# A nanobody lead against the T9SS type A sorting domain-containing protein of Phaeodactylibacter sp.

Target, T9SS type A sorting domain-containing protein (possibly one domain of it), numbered sequentially: RHLTVAWAGAVPTGTGHFTLSNMQGQAVWSVTKPSAPEVPLQLPELLPGVYALRVEVEGQIWVERVVIK

Starting nanobody, also numbered sequentially along the chain: QVQLQESGGGLVQAGGSLRLSCAASGRTSSINMMGWFRKAPGKEREFVAAITTRTGRTYYADSVKGRFAFSRDNAKNTVYLQMNSLKPEDTAVYYCVAHTSNMAIINDDDSYDYWGQGTQVTVSS

Here is the predicted structure of the unmutated complex.
């Protein structure tokens, strides 16, 4: 599954840290990529379920739910 | 609270064009991104297109690039999707979506806070 992360306004400056966690809070995947208006992410094969994508750039944090079917 | 109302759907022959509209009402100043998803029978909802409402950056699914184009009327809080060179595979219910956070996973339907009721687009061969 691939996801595209985008910022609606100002793109945060610096390196982005992307962490996918399961419902138990365990990180199952992570990647580091430079910040850009649009950041493509290629996820590994994952069990069906609900995950949280945490994005951190220079101390700012965003979290979004990801549903794998 | 944001409400989204789609219009412009209908029946069109392959190769034809339609323009979808989505009007936002309510707390529209909180919207940072708007877009379209579509649902065809027997398929999961799929991302079509999105636009950042303040900066005007547009994103398109590969299946519609070059055929579909966004525009926006800032004064009316309305976005438009011009759909050209339509194919039978474009047949679906099209849903307008909106997101209020500065960040989105633009191709993931779970990322969007608000959904319209949908408008049917049918492309005959």
């Amino acid at each position: 599954r691939h996801l595209t992360v985008a910022w609606a306004g100002a793109v945060p400056t610096g390196t982005g840290h992307f962490t996918l966690s399961n419902m138990q809070g365990q990180a199952v995947w992570s990647v580091t990529k430079p910040s850009a208006p649009e950041v493509p992410l290629q996820l590994p094969e994952l069990l069906p379920g609900v995950y949280a994508l945490r994005v951190e750039v220079e101390g700012q944090i965003w979290v979004e739910r990801v549903v794998i079917k | 609270q944001v409400q989204l109302q789609e219009s412009g759907g209908g029946l069109v022959q392959a190769g034809g064009s339609l323009r979808l509209s989505c009007a936002a009402s309510g707390r529209t100043s909180s919207i940072n991104m708007m877009g379209w998803f579509r649902k065809a029978p027997g398929k999961e909802r799929e991302f079509v297109a999105a636009i950042t409402t303040r900066t005007g950056r547009t994103y398109y699914a590969d299946s519609v690039k070059g055929r579909f184009a966004f525009s926006r009327d800032n004064a009316k809080n309305t976005v438009y999707l011009q759909m050209n060179s339509l194919k039978p595979e474009d047949t679906a219910v099209y849903y307008c979506v909106a997101h209020t956070s500065n960040m989105a996973i633009i191709n993931d339907d779970d990322s969007y806070d608000y959904w319209g009721q949908g408008t049917q687009v049918t492309v005959s061969s």

Nothing here has been tested at the bench; the structures and every effect on binding are computed by a model.

## CDR1 and CDR2 over the Ala6–Ala8 stretch

The starting nanobody is the current lead for the first candidate, which carries T53L in CDR2. If we introduce T53L, what we will see is steady predicted binding. Thr53 has no lasting contact with the target, and Leu53 finds none either. The nearby binder residue Met33 picks up contacts with target Ala6 and Trp7, but these do not shift the result. A greasier side chain probably matters little where it has nothing to press against. The current lead is unchanged.

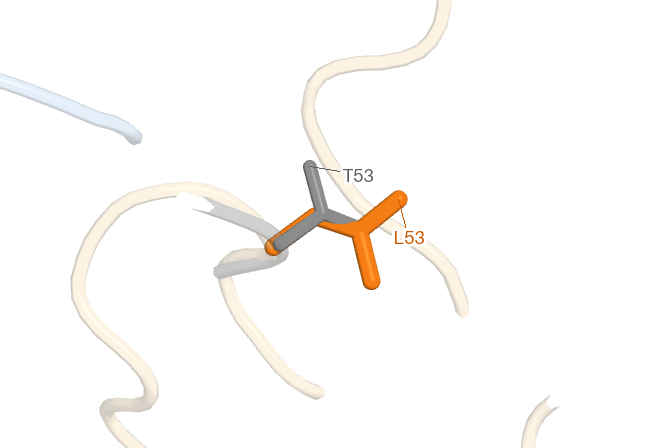
T53L in close-up, with the old side chain in gray and the new one in orange; no target residue (blue) is close enough to be drawn. The close-ups each come from a single predicted structure, whose polar contacts are dashed; some don't hold up in repeat predictions, and the text doesn't count them.

The next candidate changes Met33, in CDR1, which rests against target Ala8. Introducing M33F will raise predicted binding to the target. Phe33 keeps Ala8 and adds Ala6 and Trp7, while the binder's Arg57 gives up its packing on target Pro37. The likely reason is that a flat aromatic ring covers this nonpolar patch more fully than methionine does. The candidate with Phe33 becomes the current lead.

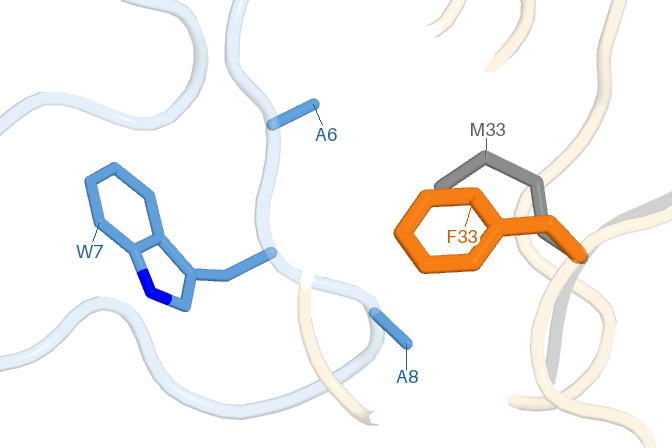
M33F in close-up, with target residues Ala6, Trp7 and Ala8.

Back in CDR2, Thr55 uses its side chain to hydrogen-bond the backbone of target Ala8. Adding T55K to the binder should make predicted binding no different. Lys55 loses that hydrogen bond and lies against target Gly9 instead, while the binder's Tyr59 gains a hydrogen bond to the backbone of Pro37. These changes may simply offset one another. The current lead keeps Thr55.

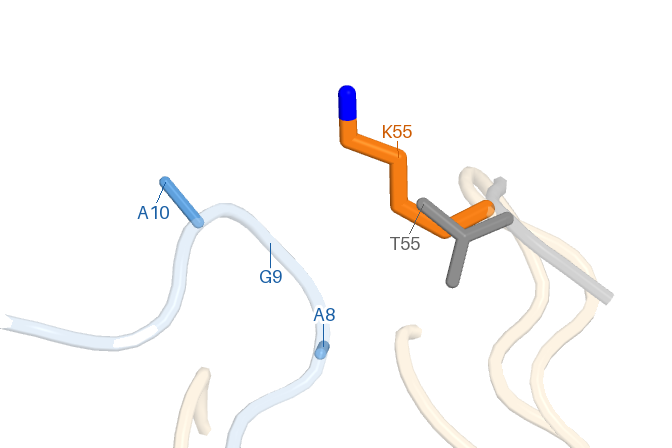
T55K in close-up, with target residues Ala8, Gly9 and Ala10.

Two mutations arrive together in the next candidate, F33V in CDR1 and Y59R in CDR2. If we introduce F33V and Y59R, what we will see is looser predicted binding. Phe33 covers Ala6, Trp7 and Ala8; Val33 only grazes Ala8. Tyr59 packs on Ala6 and Glu38; Arg59 drops Ala6 but forms a salt bridge with Glu38. The binder's Thr55 also loses its hydrogen bond to Ala8. The new charge pair seems not to repay the lost nonpolar cover, though the two mutations cannot be judged separately. The current lead keeps Phe33 and Tyr59.

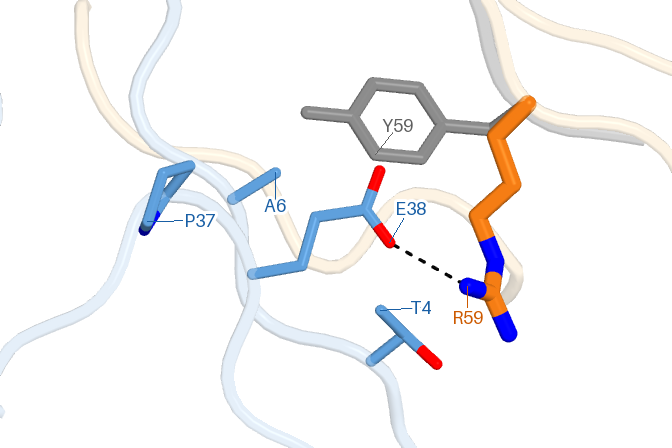
Y59R in close-up, with target residues Thr4, Ala6, Pro37 and Glu38.

## CDR3 along the target's strands

Attention moves to CDR3, where Asp110 packs on target Val67. Introducing D110N will leave predicted binding to the target intact. Asn110 sits against the same valine, so the contact survives the loss of the negative charge. The charge itself probably contributes little here. The current lead keeps Asp110.

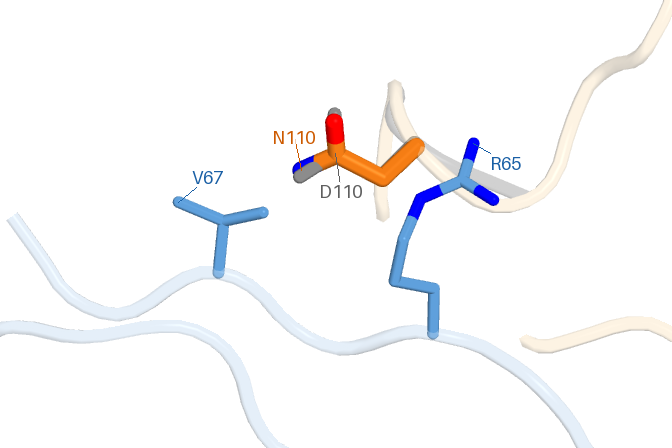
D110N in close-up, with target residues Arg65 and Val67.

Ile105, also in CDR3, nestles among target Leu3, Leu53 and Glu64. Adding I105K to the binder should make predicted binding weaker. Contact counts alone would not suggest this: Lys105 keeps all three neighbors, adds Val66 and hydrogen-bonds the backbone of Arg65. Elsewhere in the binder, Asp108 gains packing on Leu3 and Asp110 a hydrogen bond to the backbone of Val67. A plausible cost is placing a charged group beside two leucines, where isoleucine is at home. The current lead keeps Ile105.

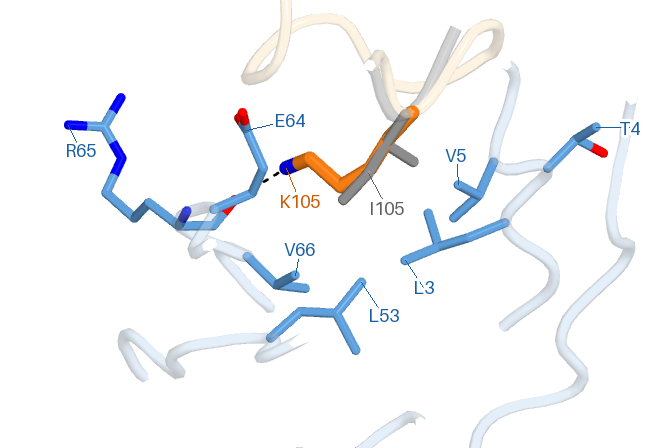
I105K in close-up, with target residues Leu3, Thr4, Val5, Leu53, Glu64, Arg65 and Val66.

Ser111, near the end of CDR3, makes only glancing contact with target Glu64. If we introduce S111K, what we will see is looser predicted binding. Lys111 does form a salt bridge with Glu64, and packs on it too. Yet the binder's His99 loses its hydrogen bond to that same glutamate, and Met103 loses its packing on Val55. The new charge pair appears to come at the expense of contacts already in place. The current lead keeps Ser111.

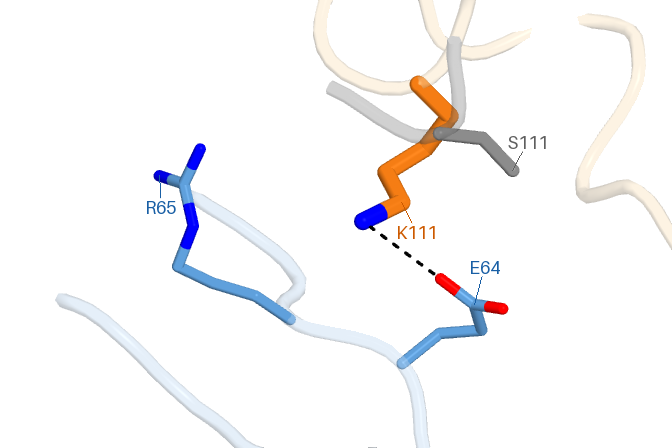
S111K in close-up, with target residues Glu64 and Arg65.

The same position is then made smaller and nonpolar. Introducing S111A will leave predicted binding to the target intact. Ala111 touches Glu64 as lightly as Ser111 does, and no other contact changes. The serine hydroxyl probably does little in this version of the interface. The current lead still has Ser111.

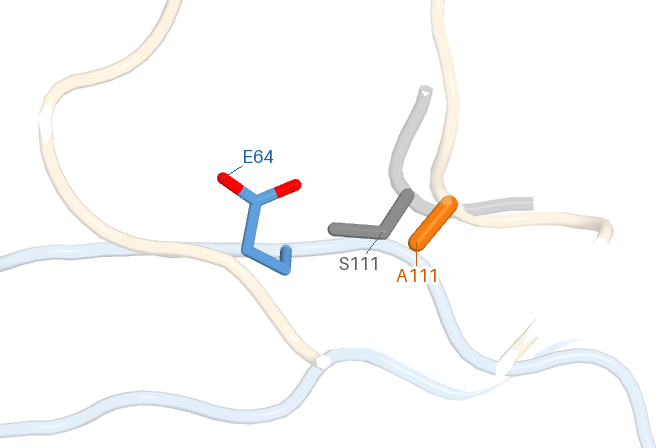
S111A in close-up, with target residue Glu64.

## Where CDR1, CDR2 and CDR3 meet the target's Trp7–Ala10 turn

The next candidate pairs F33Y in CDR1 with R57G in CDR2. Adding F33Y and R57G to the binder should make predicted binding far weaker. Tyr33 gains side-chain hydrogen bonds to the backbone of target Ala6 and Ala8, but no longer packs on Trp7. Arg57 hydrogen-bonds the backbone of Trp7 and Gly9; Gly57, with no side chain to reach out, has no steady contact. Thr55 loses its bond to Ala8 as well. Losing the arginine's reach is a likely part of the damage, but the pair does not show how much each mutation contributes. The current lead keeps Phe33 and Arg57.

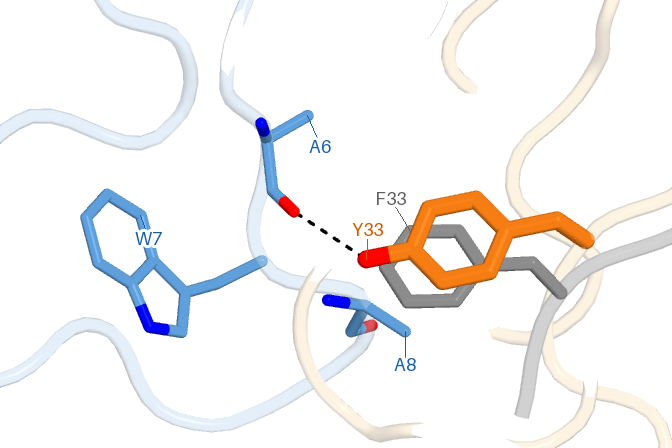
F33Y in close-up, with target residues Ala6, Trp7 and Ala8.

Asn102, in CDR3, pairs backbone to backbone with target Ala8. If we introduce N102R, what we will see is steady predicted binding. Arg102 preserves that pairing, and its longer side chain adds a hydrogen bond to the backbone of Ala10. The extra bond brings no visible benefit, perhaps because a flexible side chain must be held still to make it. The current lead keeps Asn102.

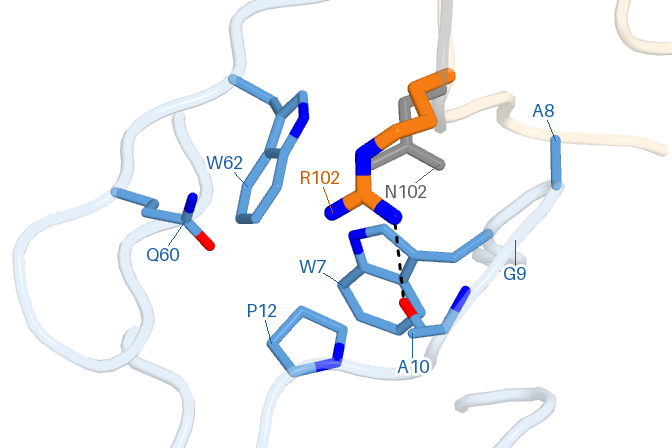
N102R in close-up, with target residues Trp7, Ala8, Gly9, Ala10, Pro12, Gln60 and Trp62.

Position 102 changes again, this time together with Asn32 of CDR1, which packs on Ala8. Introducing N32Y and N102W will leave predicted binding to the target intact. Tyr32 still packs on Ala8. Trp102 keeps the backbone pairing, spreads over Trp7, Ala8 and Gly9, and hydrogen-bonds the backbone of Ala10. The contacts do not explain why so much added surface yields no gain, and an opposing effect from either mutation could be hidden. The current lead keeps both asparagines.

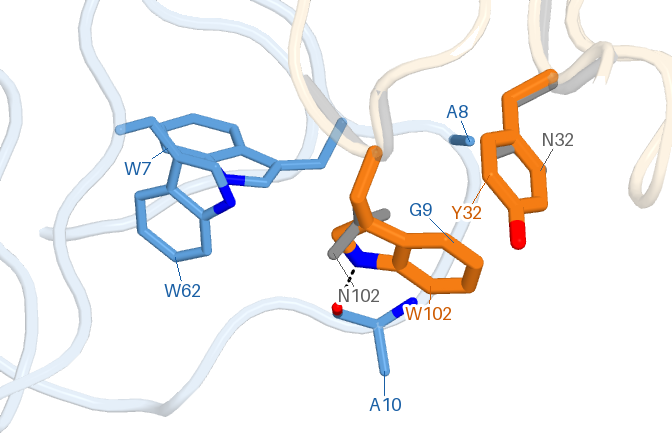
N102W and N32Y in close-up, with target residues Trp7, Ala8, Gly9, Ala10 and Trp62.

Ala104, two residues further along CDR3, forms a backbone-to-backbone hydrogen bond with target Ala6. Adding A104Y to the binder should make predicted binding far weaker. Tyr104 retains the bond, and other binder residues even gain polar contacts: Ser101 with Glu64, and Asp110 with Arg65 and Lys69. Only Ile105's packing on Glu64 is lost. The contacts do not account for so large a drop; the sheer bulk of tyrosine in place of alanine is a reasonable suspect. The current lead keeps Ala104.

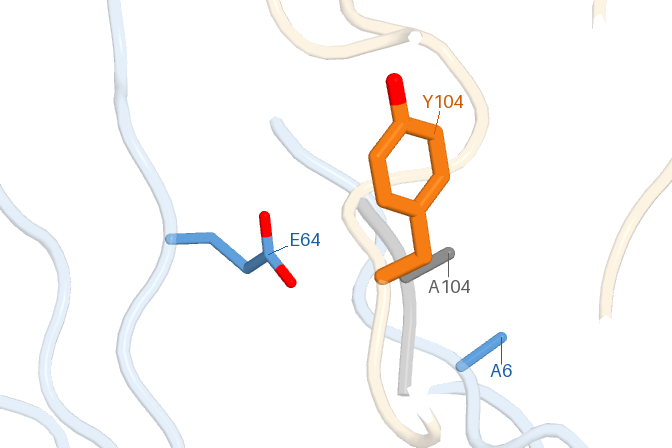
A104Y in close-up, with target residues Ala6 and Glu64.

In CDR2, Thr52 packs on target Ala8. If we introduce T52H, what we will see is much looser predicted binding. His52 still packs on Ala8 and hydrogen-bonds its backbone, but the neighboring Thr55 loses its own hydrogen bond there. One bond replacing another hardly explains a large loss, so the larger ring may be straining a snug spot. The current lead keeps Thr52.

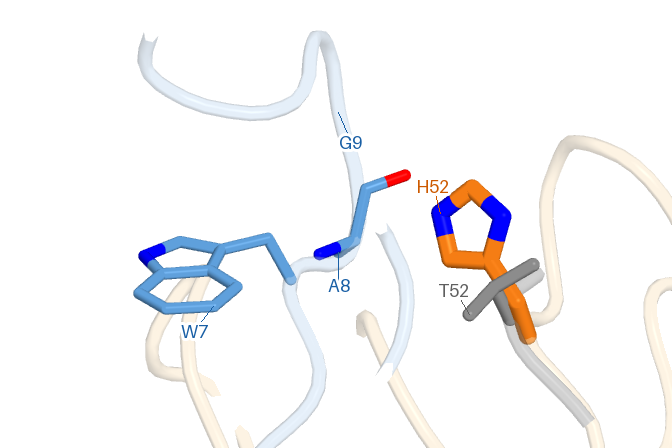
T52H in close-up, with target residues Trp7, Ala8 and Gly9.

## The far end of CDR3, and back to CDR2

Asp108, in CDR3, forms a salt bridge with target Arg1. Introducing D108N will raise predicted binding to the target. Asn108 exchanges the salt bridge for a hydrogen bond to Arg1 and adds one to the backbone of Arg65, while Asp110 gains a bond to the backbone of Val67. A neutral amide may suit this mix of side-chain and backbone partners better than a full negative charge. The candidate with Asn108 becomes the current lead.

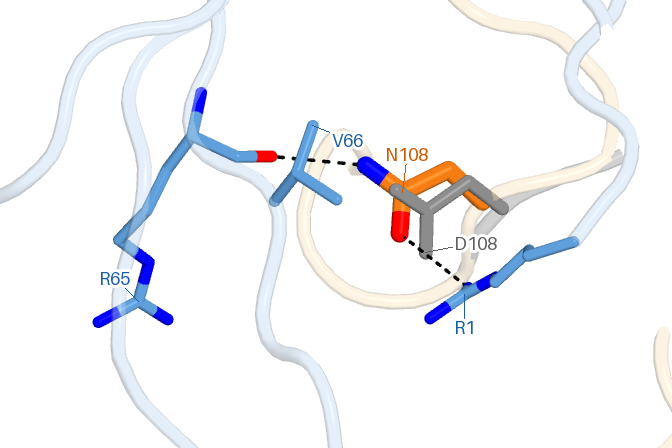
D108N in close-up, with target residues Arg1, Arg65 and Val66.

Two more CDR3 residues on either side of Asn108 change together, through I106L and D110G. Adding I106L and D110G to the binder should make predicted binding tighter. Leu106 keeps the backbone pairing with target Thr4 but shifts its packing from Thr4 to Ala6. Gly110 gives up the aspartate's salt bridge with Arg65 and its contacts with Val67. Around them, His99 packs on Glu64, Glu44 on Lys69 and Asn108 on Leu3, though Asn108 loses its bond to Arg65 and Tyr59 its packing on Ala6. The regained packing may outweigh the lost charge pair, but credit cannot be divided between the mutations. The candidate with Leu106 and Gly110 becomes the current lead.

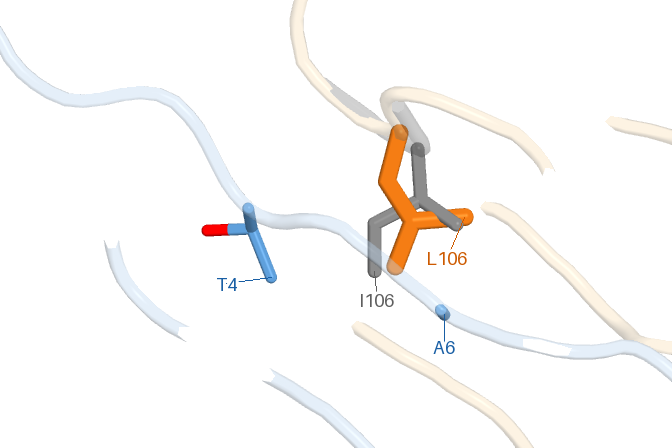
I106L in close-up, with target residues Thr4 and Ala6.

Arg57 of CDR2 is revisited, now hydrogen-bonding the backbone of Trp7. If we introduce R57K, what we will see is steady predicted binding. Lys57 gives up Trp7 for a salt bridge with target Glu38, while Thr55 loses its bond to Ala8 and Asn108 its packing on Leu3. The new charge pair probably makes up for what is lost. The current lead keeps Arg57.

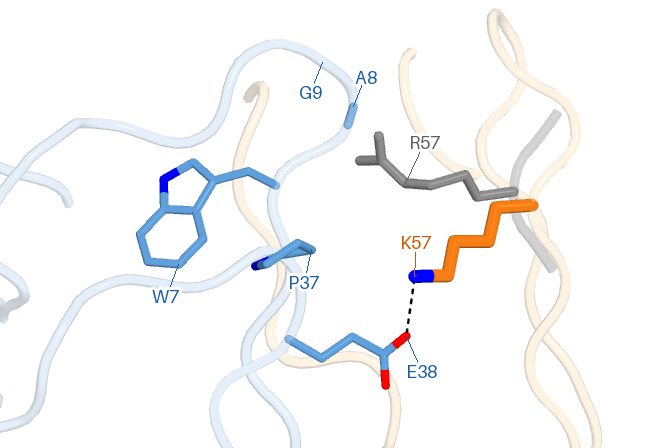
R57K in close-up, with target residues Trp7, Ala8, Gly9, Pro37 and Glu38.

## The overall best and what this target wants

The overall best carries M33F, D108N, I106L and D110G, and is predicted to bind far better than the starting nanobody: QVQLQESGGGLVQAGGSLRLSCAASGRTSSINFMGWFRKAPGKEREFVAAITTRTGRTYYADSVKGRFAFSRDNAKNTVYLQMNSLKPEDTAVYYCVAHTSNMAILNNDGSYDYWGQGTQVTVSS

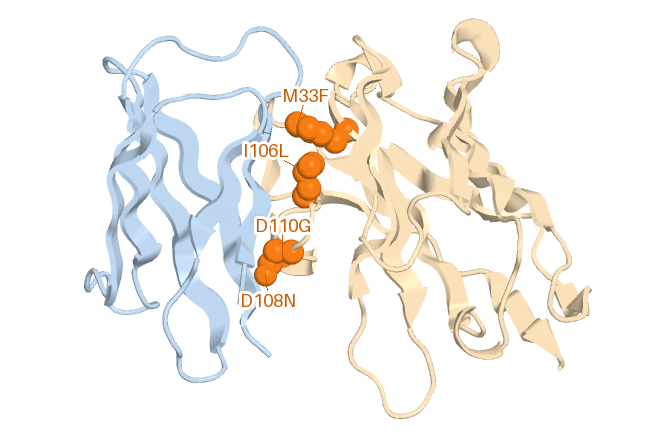
The whole final complex, with the target in pale blue, the binder in pale orange and the side chains that differ from the start as orange spheres.

The predictions favor a binder that lays CDR3 along the target's strands and closes CDR1 and CDR2 over Ala6, Trp7 and Ala8. Position 33 wants a broad, nonpolar aromatic: phenylalanine improves on methionine, while valine and tyrosine appear only in weaker pairs. Position 105 wants a greasy side chain between Leu3 and Leu53, not a lysine. Met103, never varied here, spans Val5, Trp7, Val55 and Trp62 in the final model and looks worth keeping.

Small residues are favored at 52 and 104, where histidine and tyrosine are each predicted to cost a great deal. Position 108 prefers neutral asparagine to aspartate. Leucine at 106 with glycine at 110 helps as a pair; at 110, asparagine alone changes nothing. Position 57 accepts arginine or lysine, and the one candidate with glycine there fares badly, though alongside F33Y.

Positions 53, 55 and 102 tolerate the changes tried, so they offer freedom more than gain. Position 111 accepts serine or alanine but not lysine, even though Glu64 is within reach. That is the broader caution: a new salt bridge or hydrogen bond is not a gain in itself, least of all if it disturbs packing or bonds already in place.